Q: The target is gamma-glutamyl-gamma-aminobutyrate hydrolase: MKPIIGISGSILSNDNDGVFSGYERAYVNDDYVLSVSRSGGIPYIVPMIDNDEDIKEQVSHVDGILLSGGYDVDPIYWGEEIHSKLGRIFPRRDNHELKIVKYALEMKKPILGICRGCQIINVAFGGSLYQDLSLIDNCYIKHSQSAKPYEATHSMTTKEGSIIREIVGESVRVNSFHHLAIKDLGKGLIATGYSKDGIVESIEYMEDGNFVLGVQFHPEMMHAHYDFALDIFKKFVSKCNK

The starting minibinder is: MTDAERAERFRFAIKFAEDNPLVSAEAIFKMAHNFREAVRRAEAEGDTEYAEEFAELLDEVLRVARRREREERR

Co-folded model of the target and the binder:
């Protein structure tokens, strides 16, 4: 039986939607849904809610968690004031996803985090983020590409013995659409992929029977064009069939 | 961001740290620095009510940090 993959979602509103202008909709970008489906998982959307016991119940009903991309993470979780270059935050979503991570770890349910999702994993482990790439000395690579979303635009090198290296090899080219980056790595996490200018591109946690993989790039935008991108999802889904 | 909104965000952050043993004592002490800056700003602006509230939140986050620090030594 195929594992159920819970995909964390956000809220969308559209100002040009006639009588529904400004009407809020729970959603995830379709590329996440297709990536899970093509990888042998059953995609379920996990809509944002506030009640702690209900969030625990959401996690109990899925076999693995996929944390999707989105708005910037609120710096209050690592004790910083908001920097002038930080974009939109959505604290209600931050809270939801941080609790999802907590409960998934307790229940030993695999976690894959993409872009914002990678950053949320780091924060859940007590780490921090740079609030903009301009705060990083020698960050010379474009990490918000002007090319089409599926185009691989810069290198990632991987750590020997890592999950990500098993999937993509020693080096691979990836896409990039972010302006925050991991600063202090959360305790217990291992950085397992780097861009040539030193930006953390993947993180892993493999203790106590847990499987946690985070990637800063967007394999969901690449899965139709690059085997390695789909293979990331296949690896994650394979861990949900225990 | 209003001081009322900032105080509510500080309360959420304290509860996050308290409820999540993966958050290190070092990370919580860094969080306290931001609370201390909020106290200083409110005092400089003459906002006595919020300065007192932020100081109370600062004391609370420091208690969480010290408890976590003791737990890490075990």
């Amino acid at each position: 039986m195929k594992p159920i993959i819970g995909i964390s979602g956000s809220i969308l509103s559209n100002d040009n939607d006639g009588v529904f202008s400004g009407y809020e909709r729970a959603y995830v970008n379709d590329d996440y849904v297709l990536s899970v489906s093509r990888s042998g998982g059953i995609p379920y959307i996990v809509p944002m809610i506030d009640n702690d016991e209900d969030i625990k119940e959401q996690v109990s009903h899925v076999d693995g968690i996929l944390l999707s991309g989105g708005y910037d993470v609120d710096p209050i979780y690592w004790g910083e004031e908001i920097h002038s270059k930080l974009g939109r935050i959505f604290p209600r979503r931050d809270n939801h996803e941080l609790k999802i991570v907590k409960y998934a770890l307790e229940m030993k349910k695999p976690i894959l985090g993409i872009c914002r999702g990678c950053q949320i994993i780091n924060v859940a482990f007590g780490g921090s983020l740079y609030q903009d790439l301009s705060l990083i000395d020698n960050c010379y690579i474009k990490h918000s590409q002007s090319a089409k979303p599926y185009e691989a635009t810069h290198s990632m090198t991987t750590k020997e013995g890592s999950i990500i290296r098993e999937i993509v090899g020693e080096s691979v080219r990836v896409n990039s659409f972010h302006h925050l980056a991991i600063k202090d790595l959360g305790k217990g996490l291992i950085a397992t992929g780097y861009s040539k200018d030193g930006i953390v591109e993947s993180i892993e946690y493999m203790e106590d029977g847990n499987f946690v993989l985070g990637v800063q790039f967007h394999p969901e935008m690449m899965h139709a064009h690059y085997d390695f991108a789909l293979d990331i999802f296949k690896k994650f889904v394979s861990k949900c069939n225990k | 961001m209003t001081d009322a909104e900032r105080a509510e965000r500080f309360r959420f952050a304290i509860k996050f740290a308290e409820d999540n043993p993966l958050v290190s004592a070092e990370a919580i002490f860094k969080m306290a620095h931001n609370f201390r800056e909020a106290v200083r700003r409110a005092e400089a602006e003459g906002d006595t009510e919020y300065a007192e509230e932020f100081a109370e939140l600062l004391d609370e986050v420091l208690r969480v940090a010290r408890r976590r620090e003791r737990e890490e030594r075990r």

A: Every structure here, like every gain, loss or lack of change in binding, is computed rather than measured.

Q: The first candidate combines F10Y and F16M. In the binder's first helix, F10 rests on target I76, and F16 on target Y77, L98, V123 and A124. What happens?

A: Predicted binding is about the same, so the starting design remains the parent sequence. Y10 keeps the I76 contact and adds a hydrogen bond to target E81, which loses its salt bridge with binder R6. M16 keeps Y77 and L98 but trades V123 and A124 for target N95 and K99. Gains and losses may cancel.

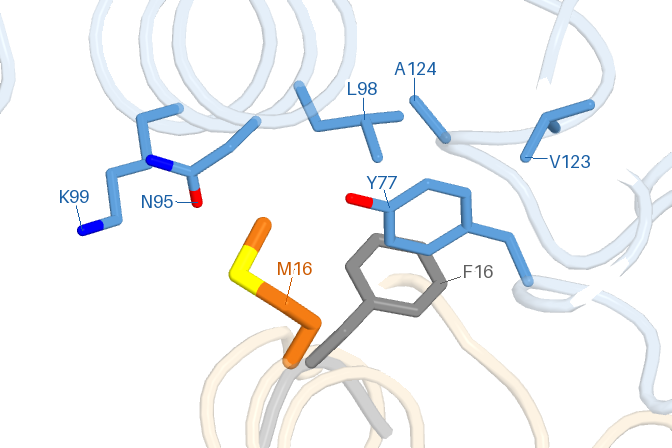
F16M is shown with the old side chain gray, the new one orange, and target Y77, N95, L98, K99, V123 and A124 blue. The close-ups each come from a single predicted structure, whose polar contacts are dashed; the text counts only contacts that most of the models share.

Q: What about F16I, at that same hydrophobic patch, with M31V? In the second helix, M31 only grazes target residues I76 through G79.

A: This candidate is predicted to bind much more weakly and is dropped. It cannot be placed reliably on the target, so its contacts are unknown. Shorter, branched side chains may fit poorly, but neither substitution can be blamed alone.

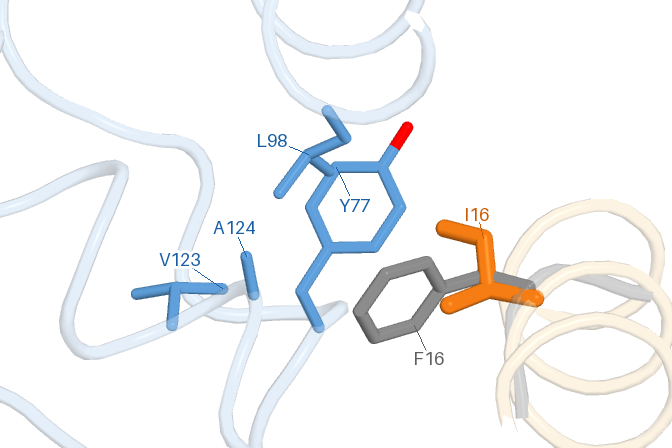
F16I is overlaid on the parent's pose beside target Y77, L98, V123 and A124.

Q: Binder F12, in the first helix, makes no consistent contact with the target. What does F12L do?

A: It is predicted to strengthen binding greatly and enters the parent sequence. L12 settles against target P91 and N95, while binder R9 gains contact with P91 and leaves target I76. Leucine probably fits a space that the larger, rigid ring could not use.

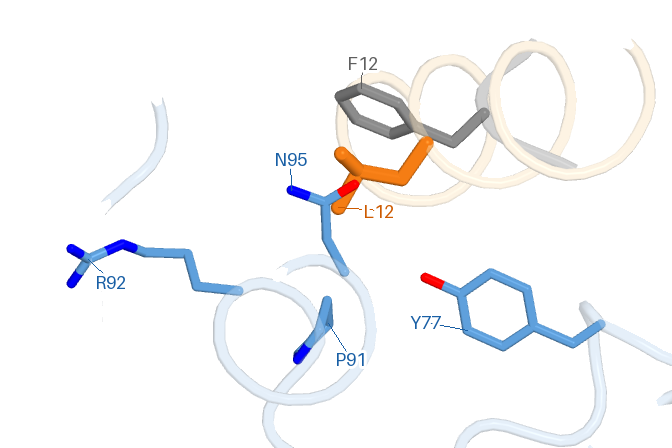
F12L is shown with target Y77, P91, R92 and N95.

Q: And L22M, where a binder loop leans on target F125?

A: The substitution is computed to be neutral and is not kept. Methionine touches the same ring, so either hydrophobic side chain seems adequate.

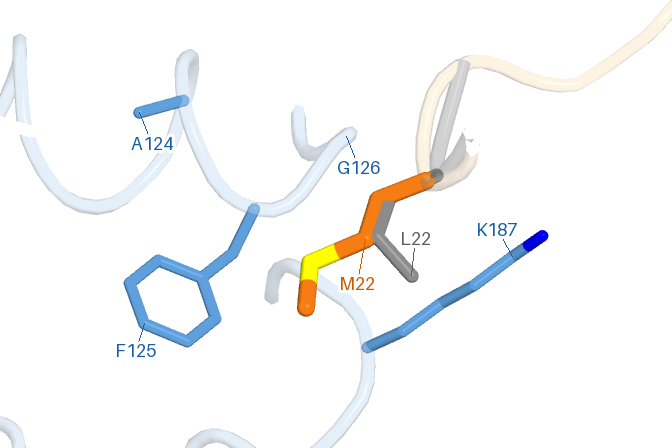
L22M appears beside target A124, F125, G126 and K187.

Q: How does L12Q fare, replacing the leucine against target P91 and N95?

A: It is predicted to impair binding, so L12 stays. Glutamine still reaches N95, but both it and binder R9 lose P91. Proline's nonpolar ring likely prefers a compact hydrocarbon neighbor to a polar amide.

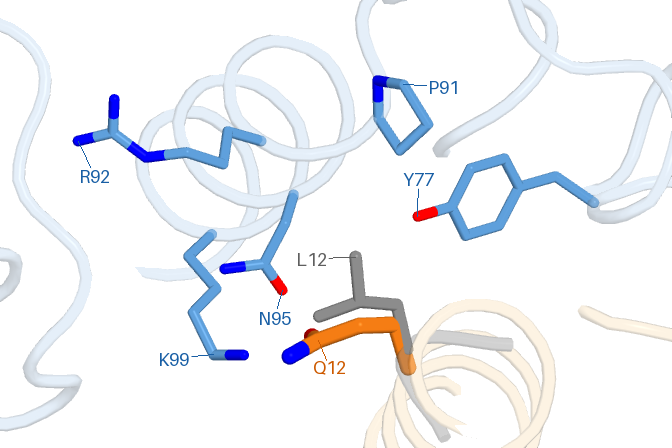
L12Q is shown among target Y77, P91, R92, N95 and K99.

Q: At the binder's N-terminus, M1 brushes target I82 and I89. What comes of M1I?

A: Predicted binding hardly changes, and the parent sequence stands. Isoleucine only skims I82, suggesting that this position contributes little.

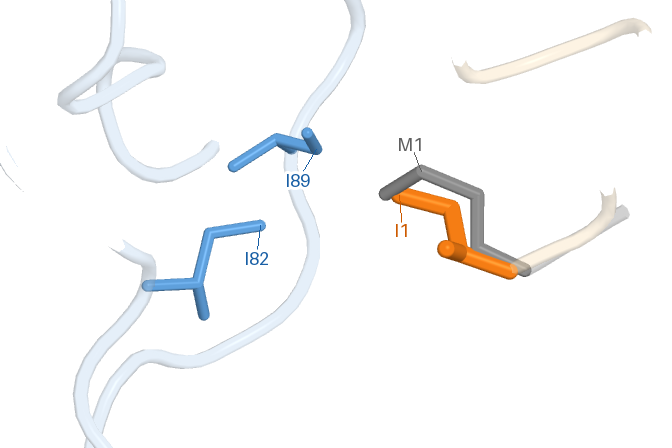
M1I is drawn with target I82 and I89.

Q: Binder F16 spans target Y77, L98, V123 and A124. What if the sole substitution is F16L?

A: It is computed to be strongly unfavorable, so F16 stays. Leucine retains only Y77, and binder L12 loses target N95. The patch seems to demand reach as well as hydrophobicity. That would fit the longer methionine being tolerated and isoleucine faring poorly, although each came with another substitution.

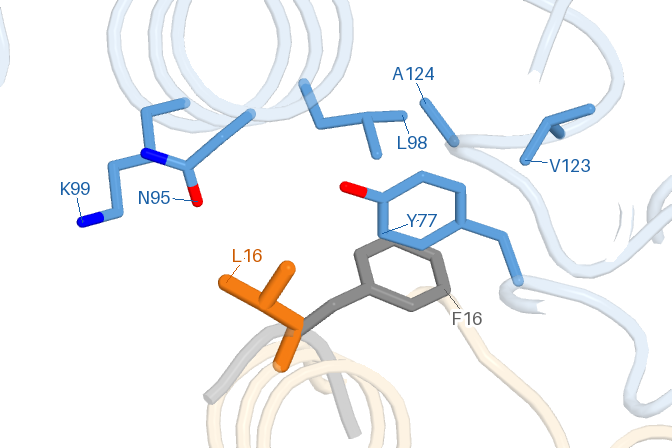
F16L is shown with target Y77, N95, L98, K99, V123 and A124.

Q: K15, in the binder's first helix, sits near another positive charge, target K99. What does K15E bring?

A: It leaves predicted binding essentially unchanged and is not carried forward. E15 forms a salt bridge with K99, and binder D19 forms one with target K102. Such pairs may gain little when water already solvates the charges well.

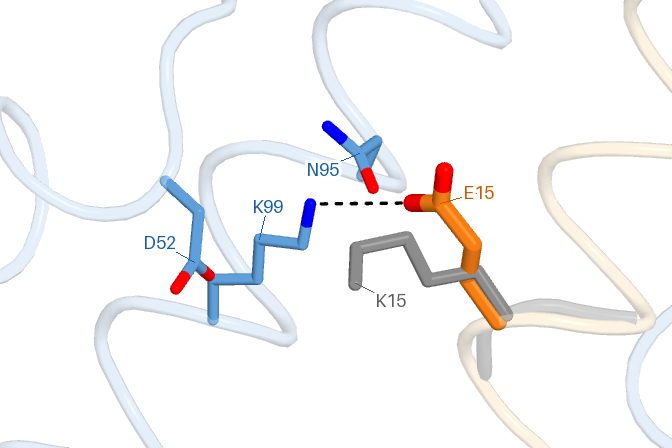
K15E appears with target D52, N95 and K99.

Q: In the parent sequence, N34 of the second helix makes only glancing contact with target G79 and E80. How about N34V?

A: This candidate is predicted to bind more tightly and becomes the parent sequence. Valine nestles against target I76, E80 and E81. Its methyl groups probably suit the isoleucine and the nonpolar portions of the glutamates.

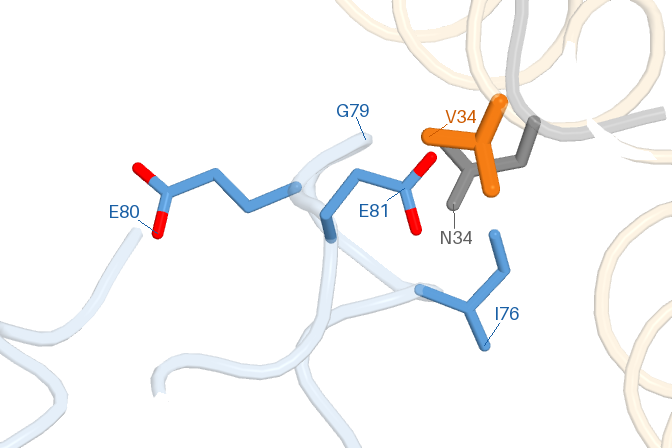
N34V is shown beside target I76, G79, E80 and E81.

Q: Binder loop residue L22 now lies against target F125 and K187. What follows from L22F?

A: There is no appreciable change in predicted binding, so leucine remains. The ring meets the same residues, and its extra bulk apparently adds nothing.

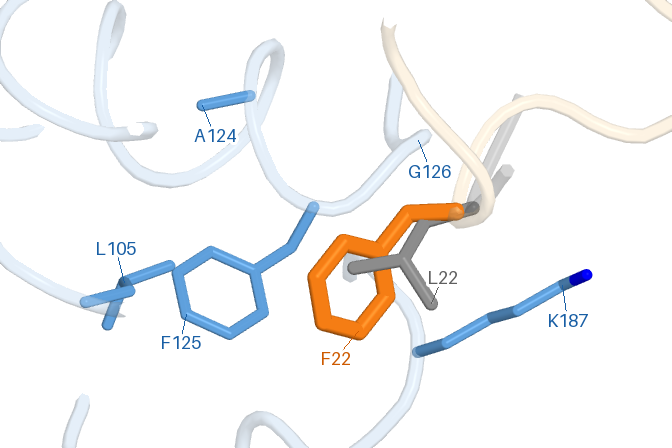
L22F is drawn with target L105, A124, F125, G126 and K187.

Q: Suppose L22F comes with V34H, replacing the valine against target I76, E80 and E81?

A: The pair is predicted to weaken binding and is discarded. F22 keeps leucine's partners. H34 keeps valine's and adds hydrogen bonds to target E81 and the backbone of target G79, but binder F10 and F35 both lose I76. Since L22F alone is neutral, histidine is the likely cause, perhaps because its polar contacts do not repay the disturbed hydrophobic packing.

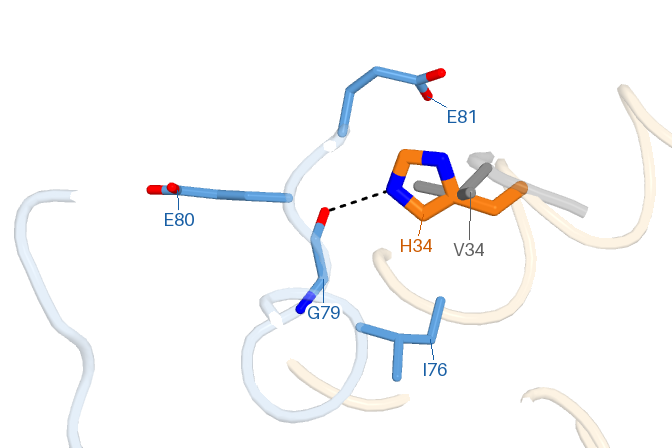
V34H is shown with target I76, G79, E80 and E81.

Q: E60, in the binder's third helix, has no lasting contact with the target. What is the effect of E60R?

A: The computed effect is negligible, and E60 is retained. Arginine finds no steady partner either, presumably because it lies too far from the interface.

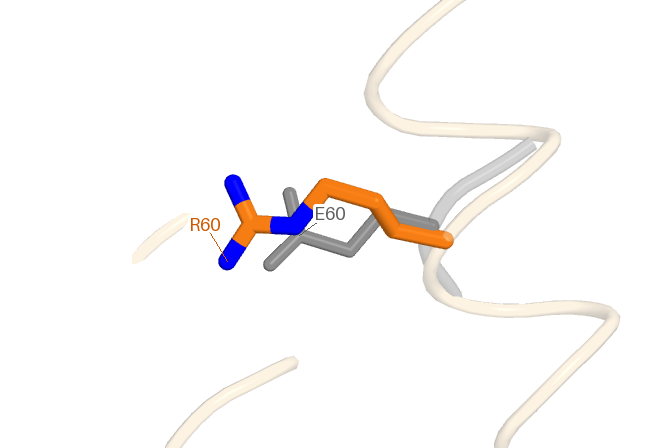
E60R is shown with no target residue near enough to draw.

Q: What about E8Y with A27T? E8 in the first helix has no regular target partner, and A27 in the second lightly touches target G79.

A: Together they are predicted to improve binding, and both join the parent sequence. Y8 lies against target P91, and T27 against target W78. Aromatic rings often pair well with proline, and threonine offers more surface than alanine, but their contributions cannot be separated.

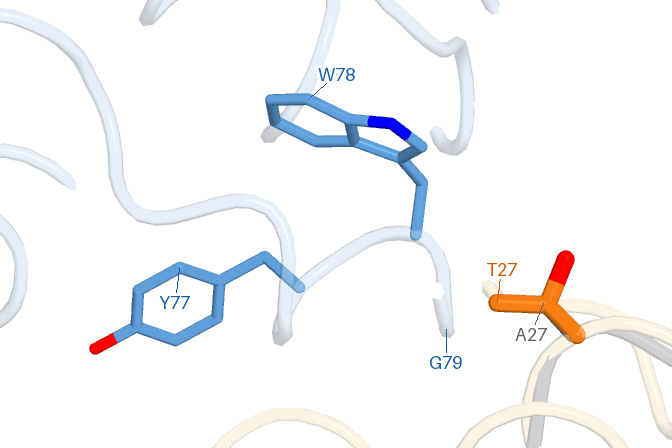
A27T appears beside target Y77, W78 and G79.

Q: R9, in the binder's first helix, touches target P91 and forms a salt bridge with target D74. How does R9F turn out?

A: It is computed to be unfavorable, so R9 stays. Phenylalanine keeps P91 but loses D74, and binder Y8 loses its own contact with P91. Arginine probably suits this spot because it offers both a charged tip and a long stem for packing.

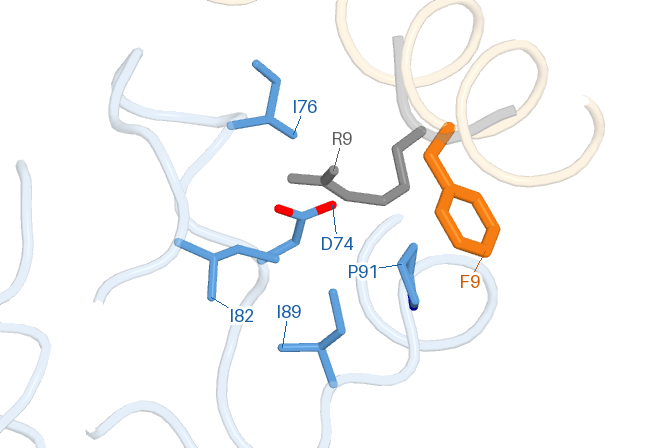
R9F is shown with target D74, I76, I82, I89 and P91.

Q: And F35M, where the binder's second helix meets target I76?

A: Predicted binding is similar, and the parent sequence keeps F35. Methionine makes no stable target contact, which suggests that this particular contact with I76 is dispensable.

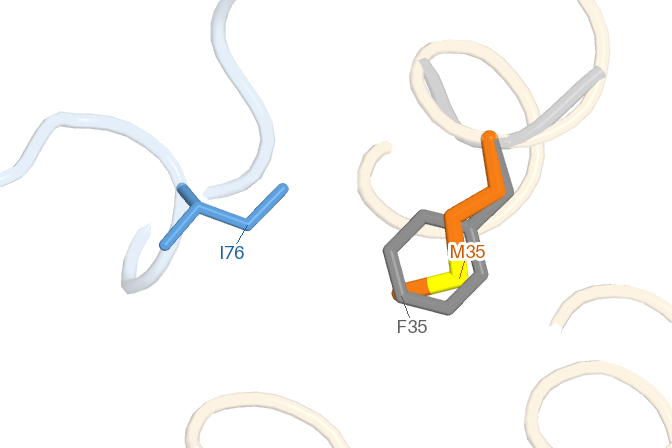
F35M is drawn beside target I76.

Q: Which design is best overall?

A: The one carrying E8Y, F12L, A27T and N34V has a confidently modelled interface and is predicted to bind much more tightly than the start. Its sequence is: MTDAERAYRFRLAIKFAEDNPLVSAETIFKMAHVFREAVRRAEAEGDTEYAEEFAELLDEVLRVARRREREERR

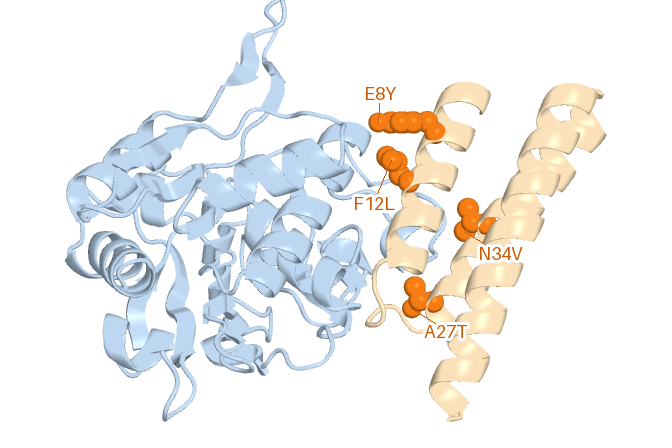
The final complex shows the target in pale blue and the binder in pale orange, with side chains that differ from the start as orange spheres.

Q: What does this target want from a binder?

A: The predictions favor well-fitted hydrophobic side chains on the binder's first two helices. Position 16 needs reach, which phenylalanine supplies across target Y77, L98, V123 and A124. Position 12 favors leucine against target P91 and N95, position 34 favors valine against target I76, E80 and E81, and position 9 favors arginine paired with target D74. Binder Y8 and T27 are favored as a pair, touching target P91 and W78.

The predictions argue against shorter branched residues at binder position 16, phenylalanine or glutamine at 12, giving up the salt bridge at 9, and adding hydrogen bonds at 34 at the expense of packing around target I76. They show little to gain from charge reversals at binder positions 15 and 60, or from the hydrophobic swaps at 1, 22 and 35.